The target is an acyl-CoA dehydrogenase C-terminal domain-containing protein from Mycobacteriales, and the sequence used may be just one domain of it.

Target sequence: VKKFIDTEAGNGRLKAERALLATALEDVQTMAATLTGYLMGAQEQPSELYKVGLGSVRFLMSVGDLLIGWQLLRQSEIAIKALDEGAAGKDKAFYEGKVAIASFFAKNVLPELTATRGIVANLDNDIMELDEAAF

The starting design is a three-helix minibinder of 66 residues: SREARLWREVKEESSPEERRELRRLLRFYRRLVRLAEASSSSSFSKRDRRKIFIARAKLRFLKQFQ

Predicted complex (target, then binder):
Amino acid sequence: VKKFIDTEAGNGRLKAERALLATALEDVQTMAATLTGYLMGAQEQPSELYKVGLGSVRFLMSVGDLLIGWQLLRQSEIAIKALDEGAAGKDKAFYEGKVAIASFFAKNVLPELTATRGIVANLDNDIMELDEAAF
Amino acid sequence: SREARLWREVKEESSPEERRELRRLLRFYRRLVRLAEASSSSSFSKRDRRKIFIARAKLRFLKQFQ
Repeated sequence: VKKFIDTEAGNGRLKAERALLATALEDVQTMAATLTGYLMGAQEQPSELYKVGLGSVRFLMSVGDLLIGWQLLRQSEIAIKALDEGAAGKDKAFYEGKVAIASFFAKNVLPELTATRGIVANLDNDIMELDEAAF
Repeated sequence: SREARLWREVKEESSPEERRELRRLLRFYRRLVRLAEASSSSSFSKRDRRKIFIARAKLRFLKQFQ
């Protein structure tokens, strides 16, 4: 993932999307460290183990989205090359769609990982921890 | 189909290092999904179980890129 972020894939046309992927990668890494810390703390306070359970499903969702975003942007890189090489007709529309969906995902889905990171970071044993808006 | 052709082109353009990284990450993700599924379902909310189902669907989608 980091190698893809560090390249100029898509002739620079994916710069914003690569930046969003980089932020999402940092968010996932931060969540993993947070959950590991809760797990290690459970040796002294077993209630910390509850925090691992509360956050693990959110972490699972976030890892999936990071990987999907990465692969969609790899598709977009290939699609951009094909469009630059003169893809026409039905193929042009197909490749343009792939570029659009990858950009949509990076701009609308990957930023949610930062909010999820915040939820994971602020877990406590009160069962009233809320995501987005409330129950 | 055009979809299948694009998947193949992505694989062909991937370096051996990128493909190994993807496989390693997918193995890790699969283990996480299986661990979540193996947990007592009676202790997870309906919302959490739905998220686990969605995560499995995400894994299935991602396997096309291997």

The site is mostly helical. A largely nonpolar stretch of the target runs from V57 to I78, with D65, Q71, R74 and Q75 as polar interruptions. Beyond it, F94 lies among the charged K90, D91 and K98, and the target's N-terminal V1 and K3 border the site.

All structures and binding outcomes here are computed predictions, not assay measurements. Each design is made from, and compared with, the best so far, called the working design. Replacements are always in the binder, and target residues are identified as such.

The first design is W7N+L62Y+F65K. W7 rests on target Q75, L62 on target L67 and I68, and F65 on target Q71 and Q75. The expectation is that this combination weakens binding. No reliable pose emerges, so the new contacts are unknown. Removing two aromatic rings while enlarging a leucine may disrupt the packing, but the three effects cannot be separated.

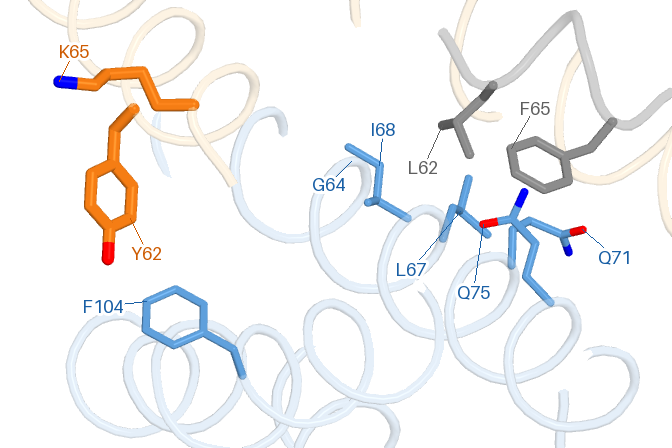
L62Y and F65K, laid onto the earlier design's pose near target L67, I68, Q71 and Q75, with old side chains gray, new ones orange and target residues blue. Each close-up shows one of several predicted models, with close polar atoms joined by dashes; only those that persist from model to model count as bonds in the text.

In R5H+A55N+L62K, the original R5 forms a salt bridge with target D91, A55 sits against target L60, and L62 covers target L67 and I68. The binder is predicted to be looser than the working design, and it cannot be placed with confidence. Asparagine and lysine would bring polar groups onto nonpolar surface, where shedding water is costly.

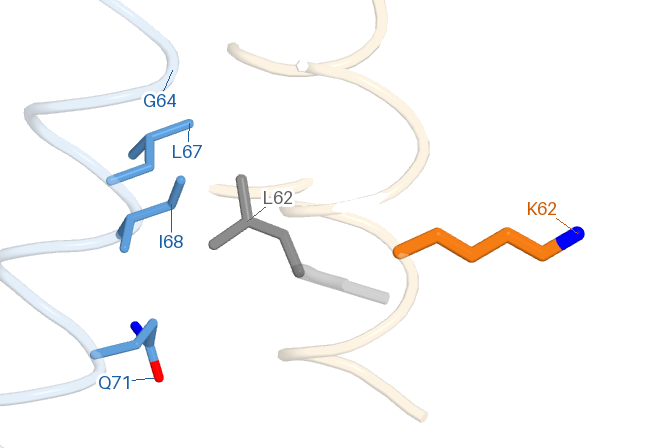
L62K beside target G64, L67, I68 and Q71.

L22M+Y29R alters the second helix. L22 touches target W70 and Q71, while Y29 lies across target L60, V63 and G64 and hydrogen-bonds to the L60 backbone. With both replacements present, the predicted hold loosens and the pose becomes uncertain. Arginine is the likelier culprit, since this patch offers no acid to balance its charge.

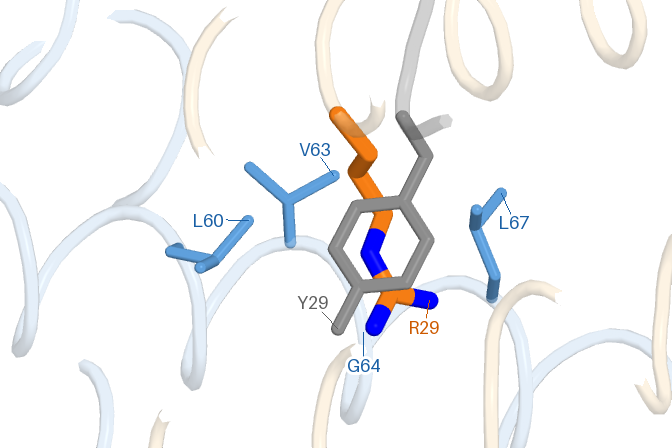
Y29R beside target L60, V63, G64 and L67.

Next comes E3S+S14D+R47E. E3 pairs with target K98, S14 hydrogen-bonds to target R74, and R47 has no lasting partner on the target. This variant's computed binding parallels the working design's. S3 only grazes target F94 and K98, D14 forms a salt bridge with target R74, and E47 stays free. One ion pair may simply make up for the other.

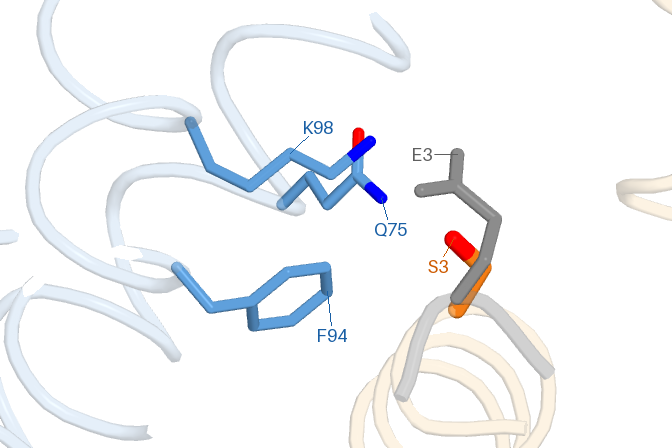
E3S beside target Q75, F94 and K98.

E9D+F65M replaces E9, which leans on target I78, and F65, which meets target Q71 and Q75. Predicted binding stays about the same. D9 hardly reaches target I78, and M65 keeps only target Q71. The R5 salt bridge and the Y29 hydrogen bond also disappear, suggesting that neither is essential.

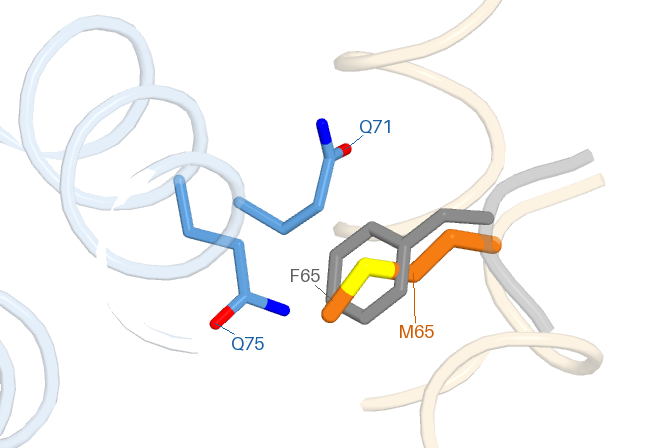
F65M beside target Q71 and Q75.

E9K+Y29F reverses the charge next to target I78 and removes the hydroxyl that bonds to the backbone of target L60. The pair is expected to leave binding essentially unchanged. K9 still lies on target I78, and F29 covers target L60, V63, G64 and L67. The ring at 29 seems to matter more than its hydroxyl.

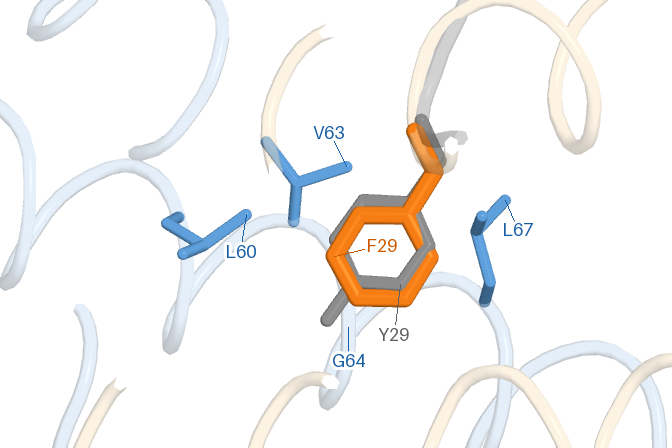
Y29F beside target L60, V63, G64 and L67.

In E13A+S39R, the outgoing E13 touches target I78, and S39 makes no steady contact. The binder is predicted to be tighter, and this becomes the working design. A13 only brushes target I78, R39 finds no regular partner, and Y29 and K58 lose their hydrogen bonds to the target backbone. The contacts do not explain the gain, although both new residues generally favor helices.

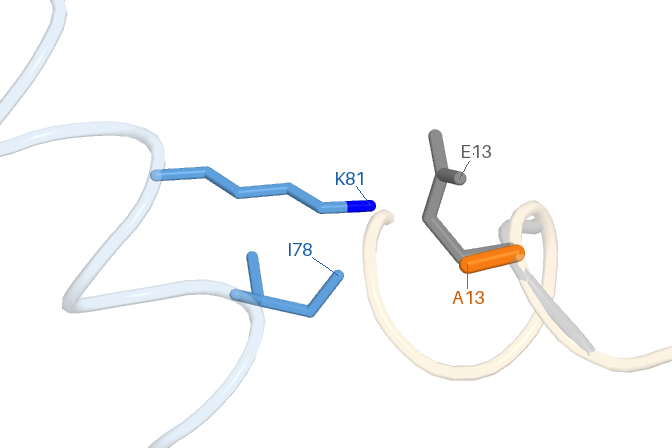
E13A beside target I78 and K81.

V10R+Y29T changes V10, now against target R74, Q75 and I78, and Y29, now spanning target L60, V63, G64 and L67. Given these replacements, the modelled hold slackens, with no dependable pose. Arginine could be repelled by target R74, and threonine is probably too short to cover the ring's patch.

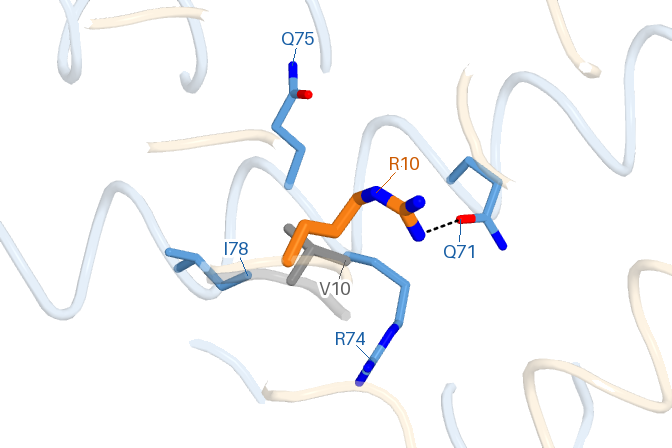
V10R beside target Q71, R74, Q75 and I78.

Y29F+K51N pairs removal of the Y29 hydroxyl with replacement of K51, which lies on target V57 and M61 near the like charge of target R58. Its predicted binding matches that of the working design. F29 keeps the tyrosine's packing, and N51 still meets target V57 and M61. Removing the possible repulsion brings no evident benefit.

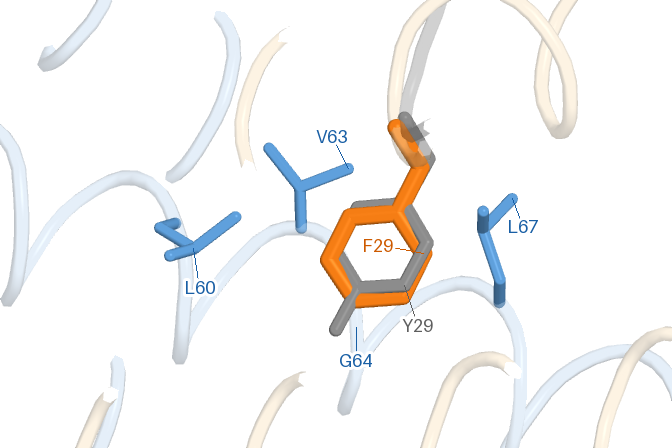
Y29F beside target L60, V63, G64 and L67.

E9V+R47W puts nonpolar side chains in place of E9, on target I78, and R47, which has no regular target contact. Computed binding goes down. V9 keeps target I78, W47 gains no partner, and the binder's F44 comes away from target V57. Trading charges for hydrophobic groups probably offers little when they cover no new target surface.

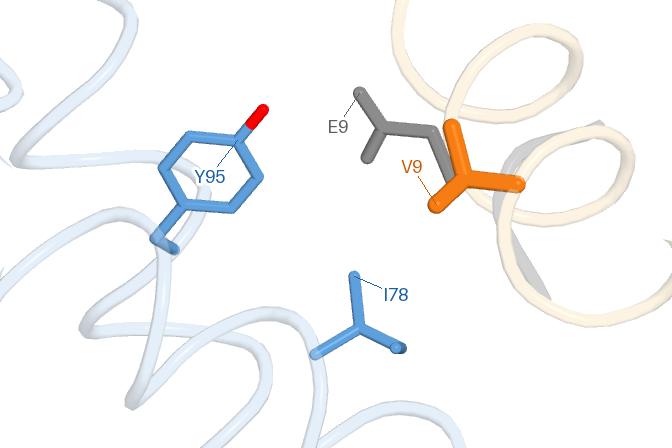
E9V beside target I78 and Y95.

Y29F+K51H revisits the ring over target L60 and V63 and the lysine on target V57 and M61. The forecast is for little change in binding. Both new residues keep the existing packing, and the binder's F61 adds target L72. Position 51 appears to accept several polar side chains.

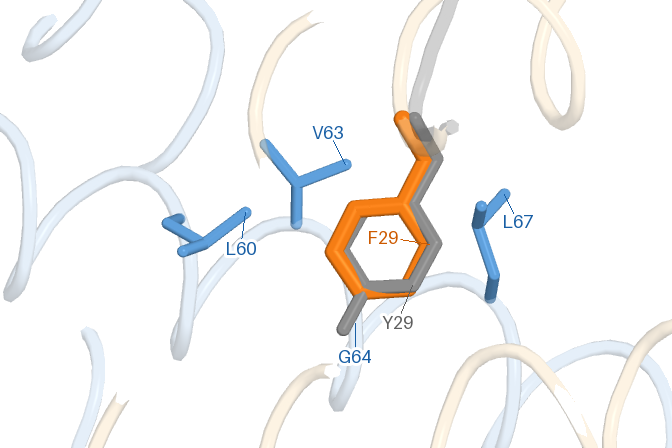
Y29F beside target L60, V63, G64 and L67.

Y29W+F61Q enlarges the ring that spans target L60 to L67 and removes the one resting on target I68. The binder is predicted to be looser than the working design, and no convincing pose is found. Tryptophan may be too bulky for the space over target G64, or glutamine may be a poor cover for target I68.

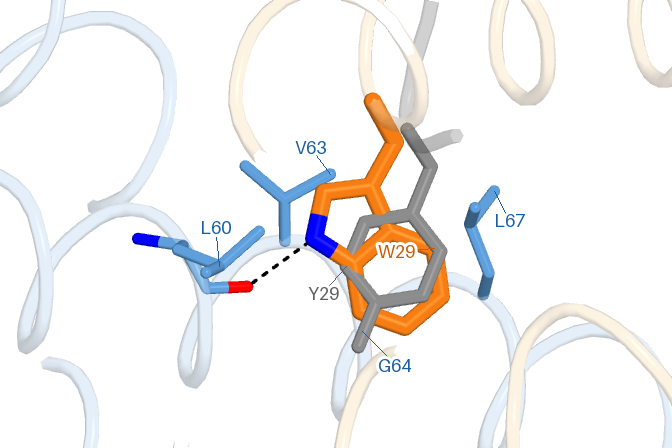
Y29W beside target L60, V63, G64 and L67.

W7F+Y29F+V33I makes three conservative replacements. W7 touches target Q75, while Y29 and V33 both bear on target L60. With all three in place, the predicted hold tightens greatly, and this becomes the working design. F7 scarcely touches target Q75, F29 lies over target L60, V63 and G64, and I33 stays on target L60. Elsewhere, R39 hydrogen-bonds to target S56, E3 reaches target F94 and F61 reaches target L72, while V10 and K58 each lose a contact. Since earlier Y29F designs showed no gain, the benefit may come from W7F, from isoleucine's extra carbon, or from the combination.

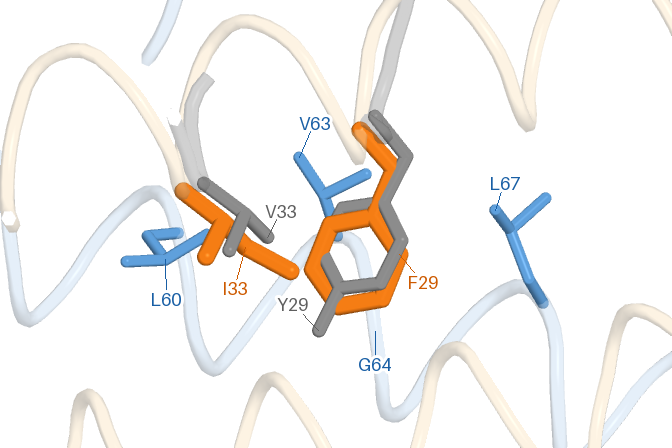
Y29F and V33I beside target L60, V63, G64 and L67.

In L25Y+F44G, the binder's L25 touches target L67, and F44, in a loop, touches target V57. The variant outperforms the working design in predicted binding and takes its place. Y25 keeps target L67 and extends to target V1, while G44 has no steady contact. The longer reach of tyrosine is a plausible cause, though glycine may also relax the loop.

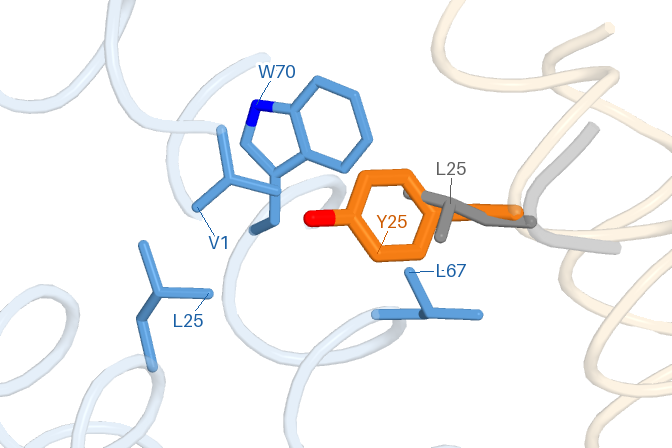
L25Y beside the target's V1, L25, L67 and W70.

L6K+I33M+L62I touches all three helices. L6 nestles among target Q75, I78, F94 and K98, I33 meets target L60, and L62 meets target L67, I68 and Q71. Predicted binding falls sharply. K6 retains only target K98, a like charge, and the neighboring R2 and E3 lose their salt bridges. M33 and I62 still pack against the target, so the lysine is the leading suspect, though it is not tested alone.

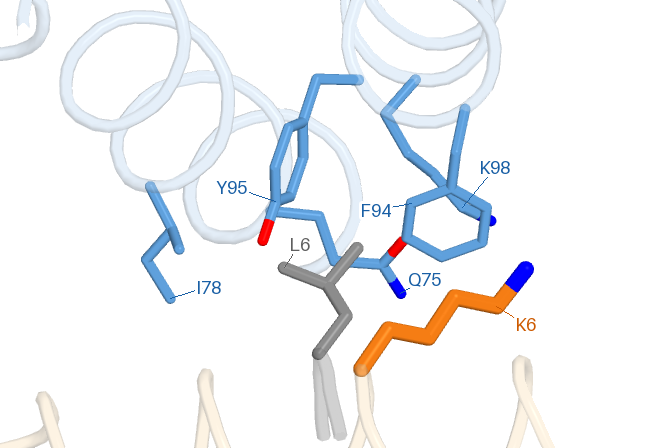
L6K beside target Q75, I78, F94, Y95 and K98.

E18M+L22V replaces E18, which just grazes target W70, and L22, which contacts target W70 and Q71. The expected effect is weaker binding. M18 now lies against target W70, as does V22, but the valine misses target Q71. The added packing may not repay the loss of leucine's reach and helix preference.

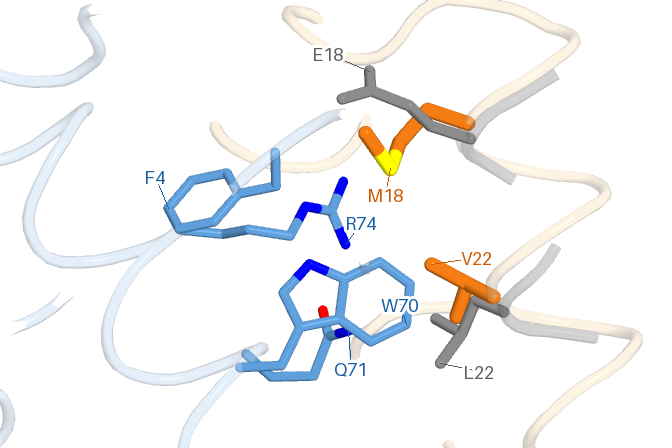
L22V and E18M beside target F4, W70, Q71 and R74.

In E21T+A55N, the original E21 hydrogen-bonds to the backbone of target V1 and rests on target W70, while A55 faces target L60. The binder is predicted to be far looser, and its placement is uncertain. Threonine may be too short to reach the target's N-terminus, and asparagine may crowd the alanine's nonpolar niche.

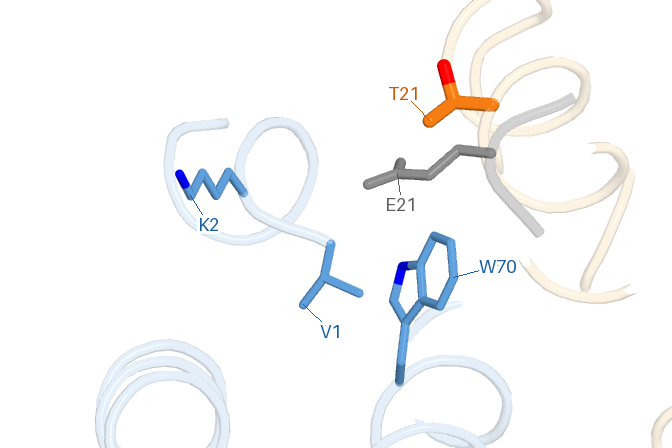
E21T, laid onto the earlier design's pose near target V1, K2 and W70.

E3Q+E21V removes two acids: E3, which touches target F94 and pairs with target K98, and E21, which links target V1 and W70. Once both are replaced, the computed hold loosens greatly. Q3 keeps target F94 and hydrogen-bonds to target Q75 and K98, whereas V21 loses the hydrogen bond and the packing on target W70. The binder's F28 also leaves target V63. Because an earlier design tolerated serine at 3, the loss of E21 is the more probable cause.

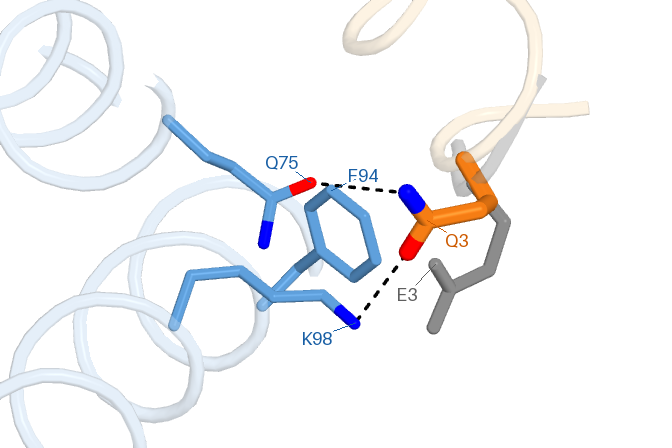
E3Q beside target Q75, F94 and K98.

R5Q+R39W replaces R5, paired with target D91, and R39, now only lightly touching target S56. Its predicted binding falls short of the working design's. Q5 has no steady partner, and W39 settles on target G53. The R5 salt bridge vanished in an earlier design without evident cost, so its loss is an incomplete explanation, and tryptophan may suit this edge poorly.

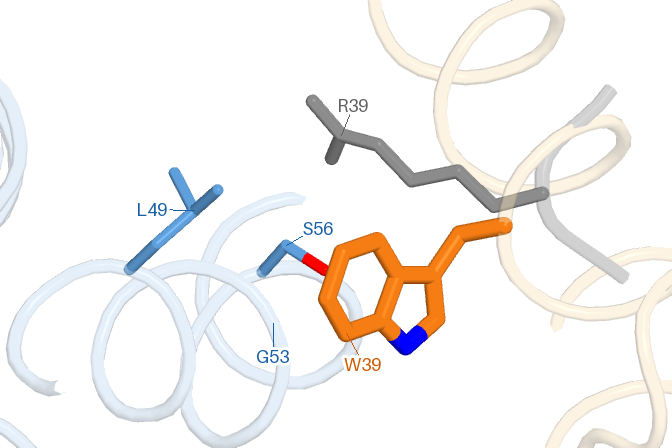
R39W beside target L49, G53 and S56.

The best design carries W7F+E13A+L25Y+Y29F+V33I+S39R+F44G. It has a confidently modelled interface and is predicted to bind far better than the starting design.

Final sequence: SREARLFREVKEASSPEERRELRRYLRFFRRLIRLAEARSSSSGSKRDRRKIFIARAKLRFLKQFQ

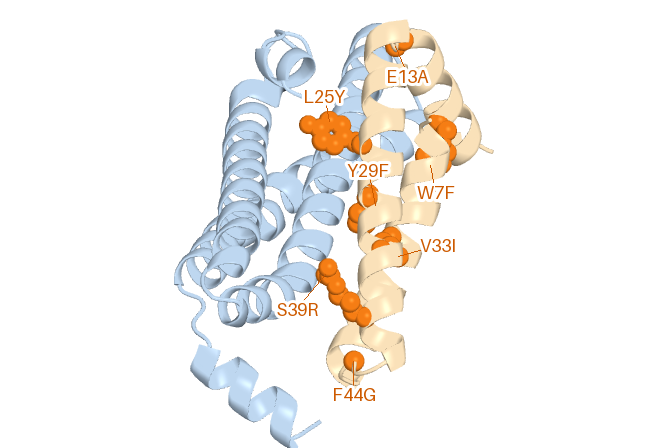
The final complex, with the target pale blue, the binder pale orange and side chains that differ from the start as orange spheres.

Against this target, the predictions favor close nonpolar packing in the middle of the site. The binder's F28, F29, L32, I33 and small A55 cover the patch around target F59, L60 and V63, while F61 and L62 cover target L67 and I68. Position 29 does best with phenylalanine or tyrosine. L22 rests on target W70, Y25 spans target V1 and L67, and L6 fits between target I78 and F94. Among polar contacts, the case is strongest for E21, which reaches the backbone of target V1. The binder's R2, E3, R5, E17 and K58 supply complementary charges, although those at 3 and 5 seem negotiable, and positions 9 and 51 accept varied polar residues.

The predictions disfavor designs with positive charge at 6, 10, 29 or 62, asparagine at 55, glutamine at 61, short branched residues at 21, 22 or 29, or tryptophan at 29, 39 or 47. Every replacement was tested alongside others, so these preferences remain inferences from combinations.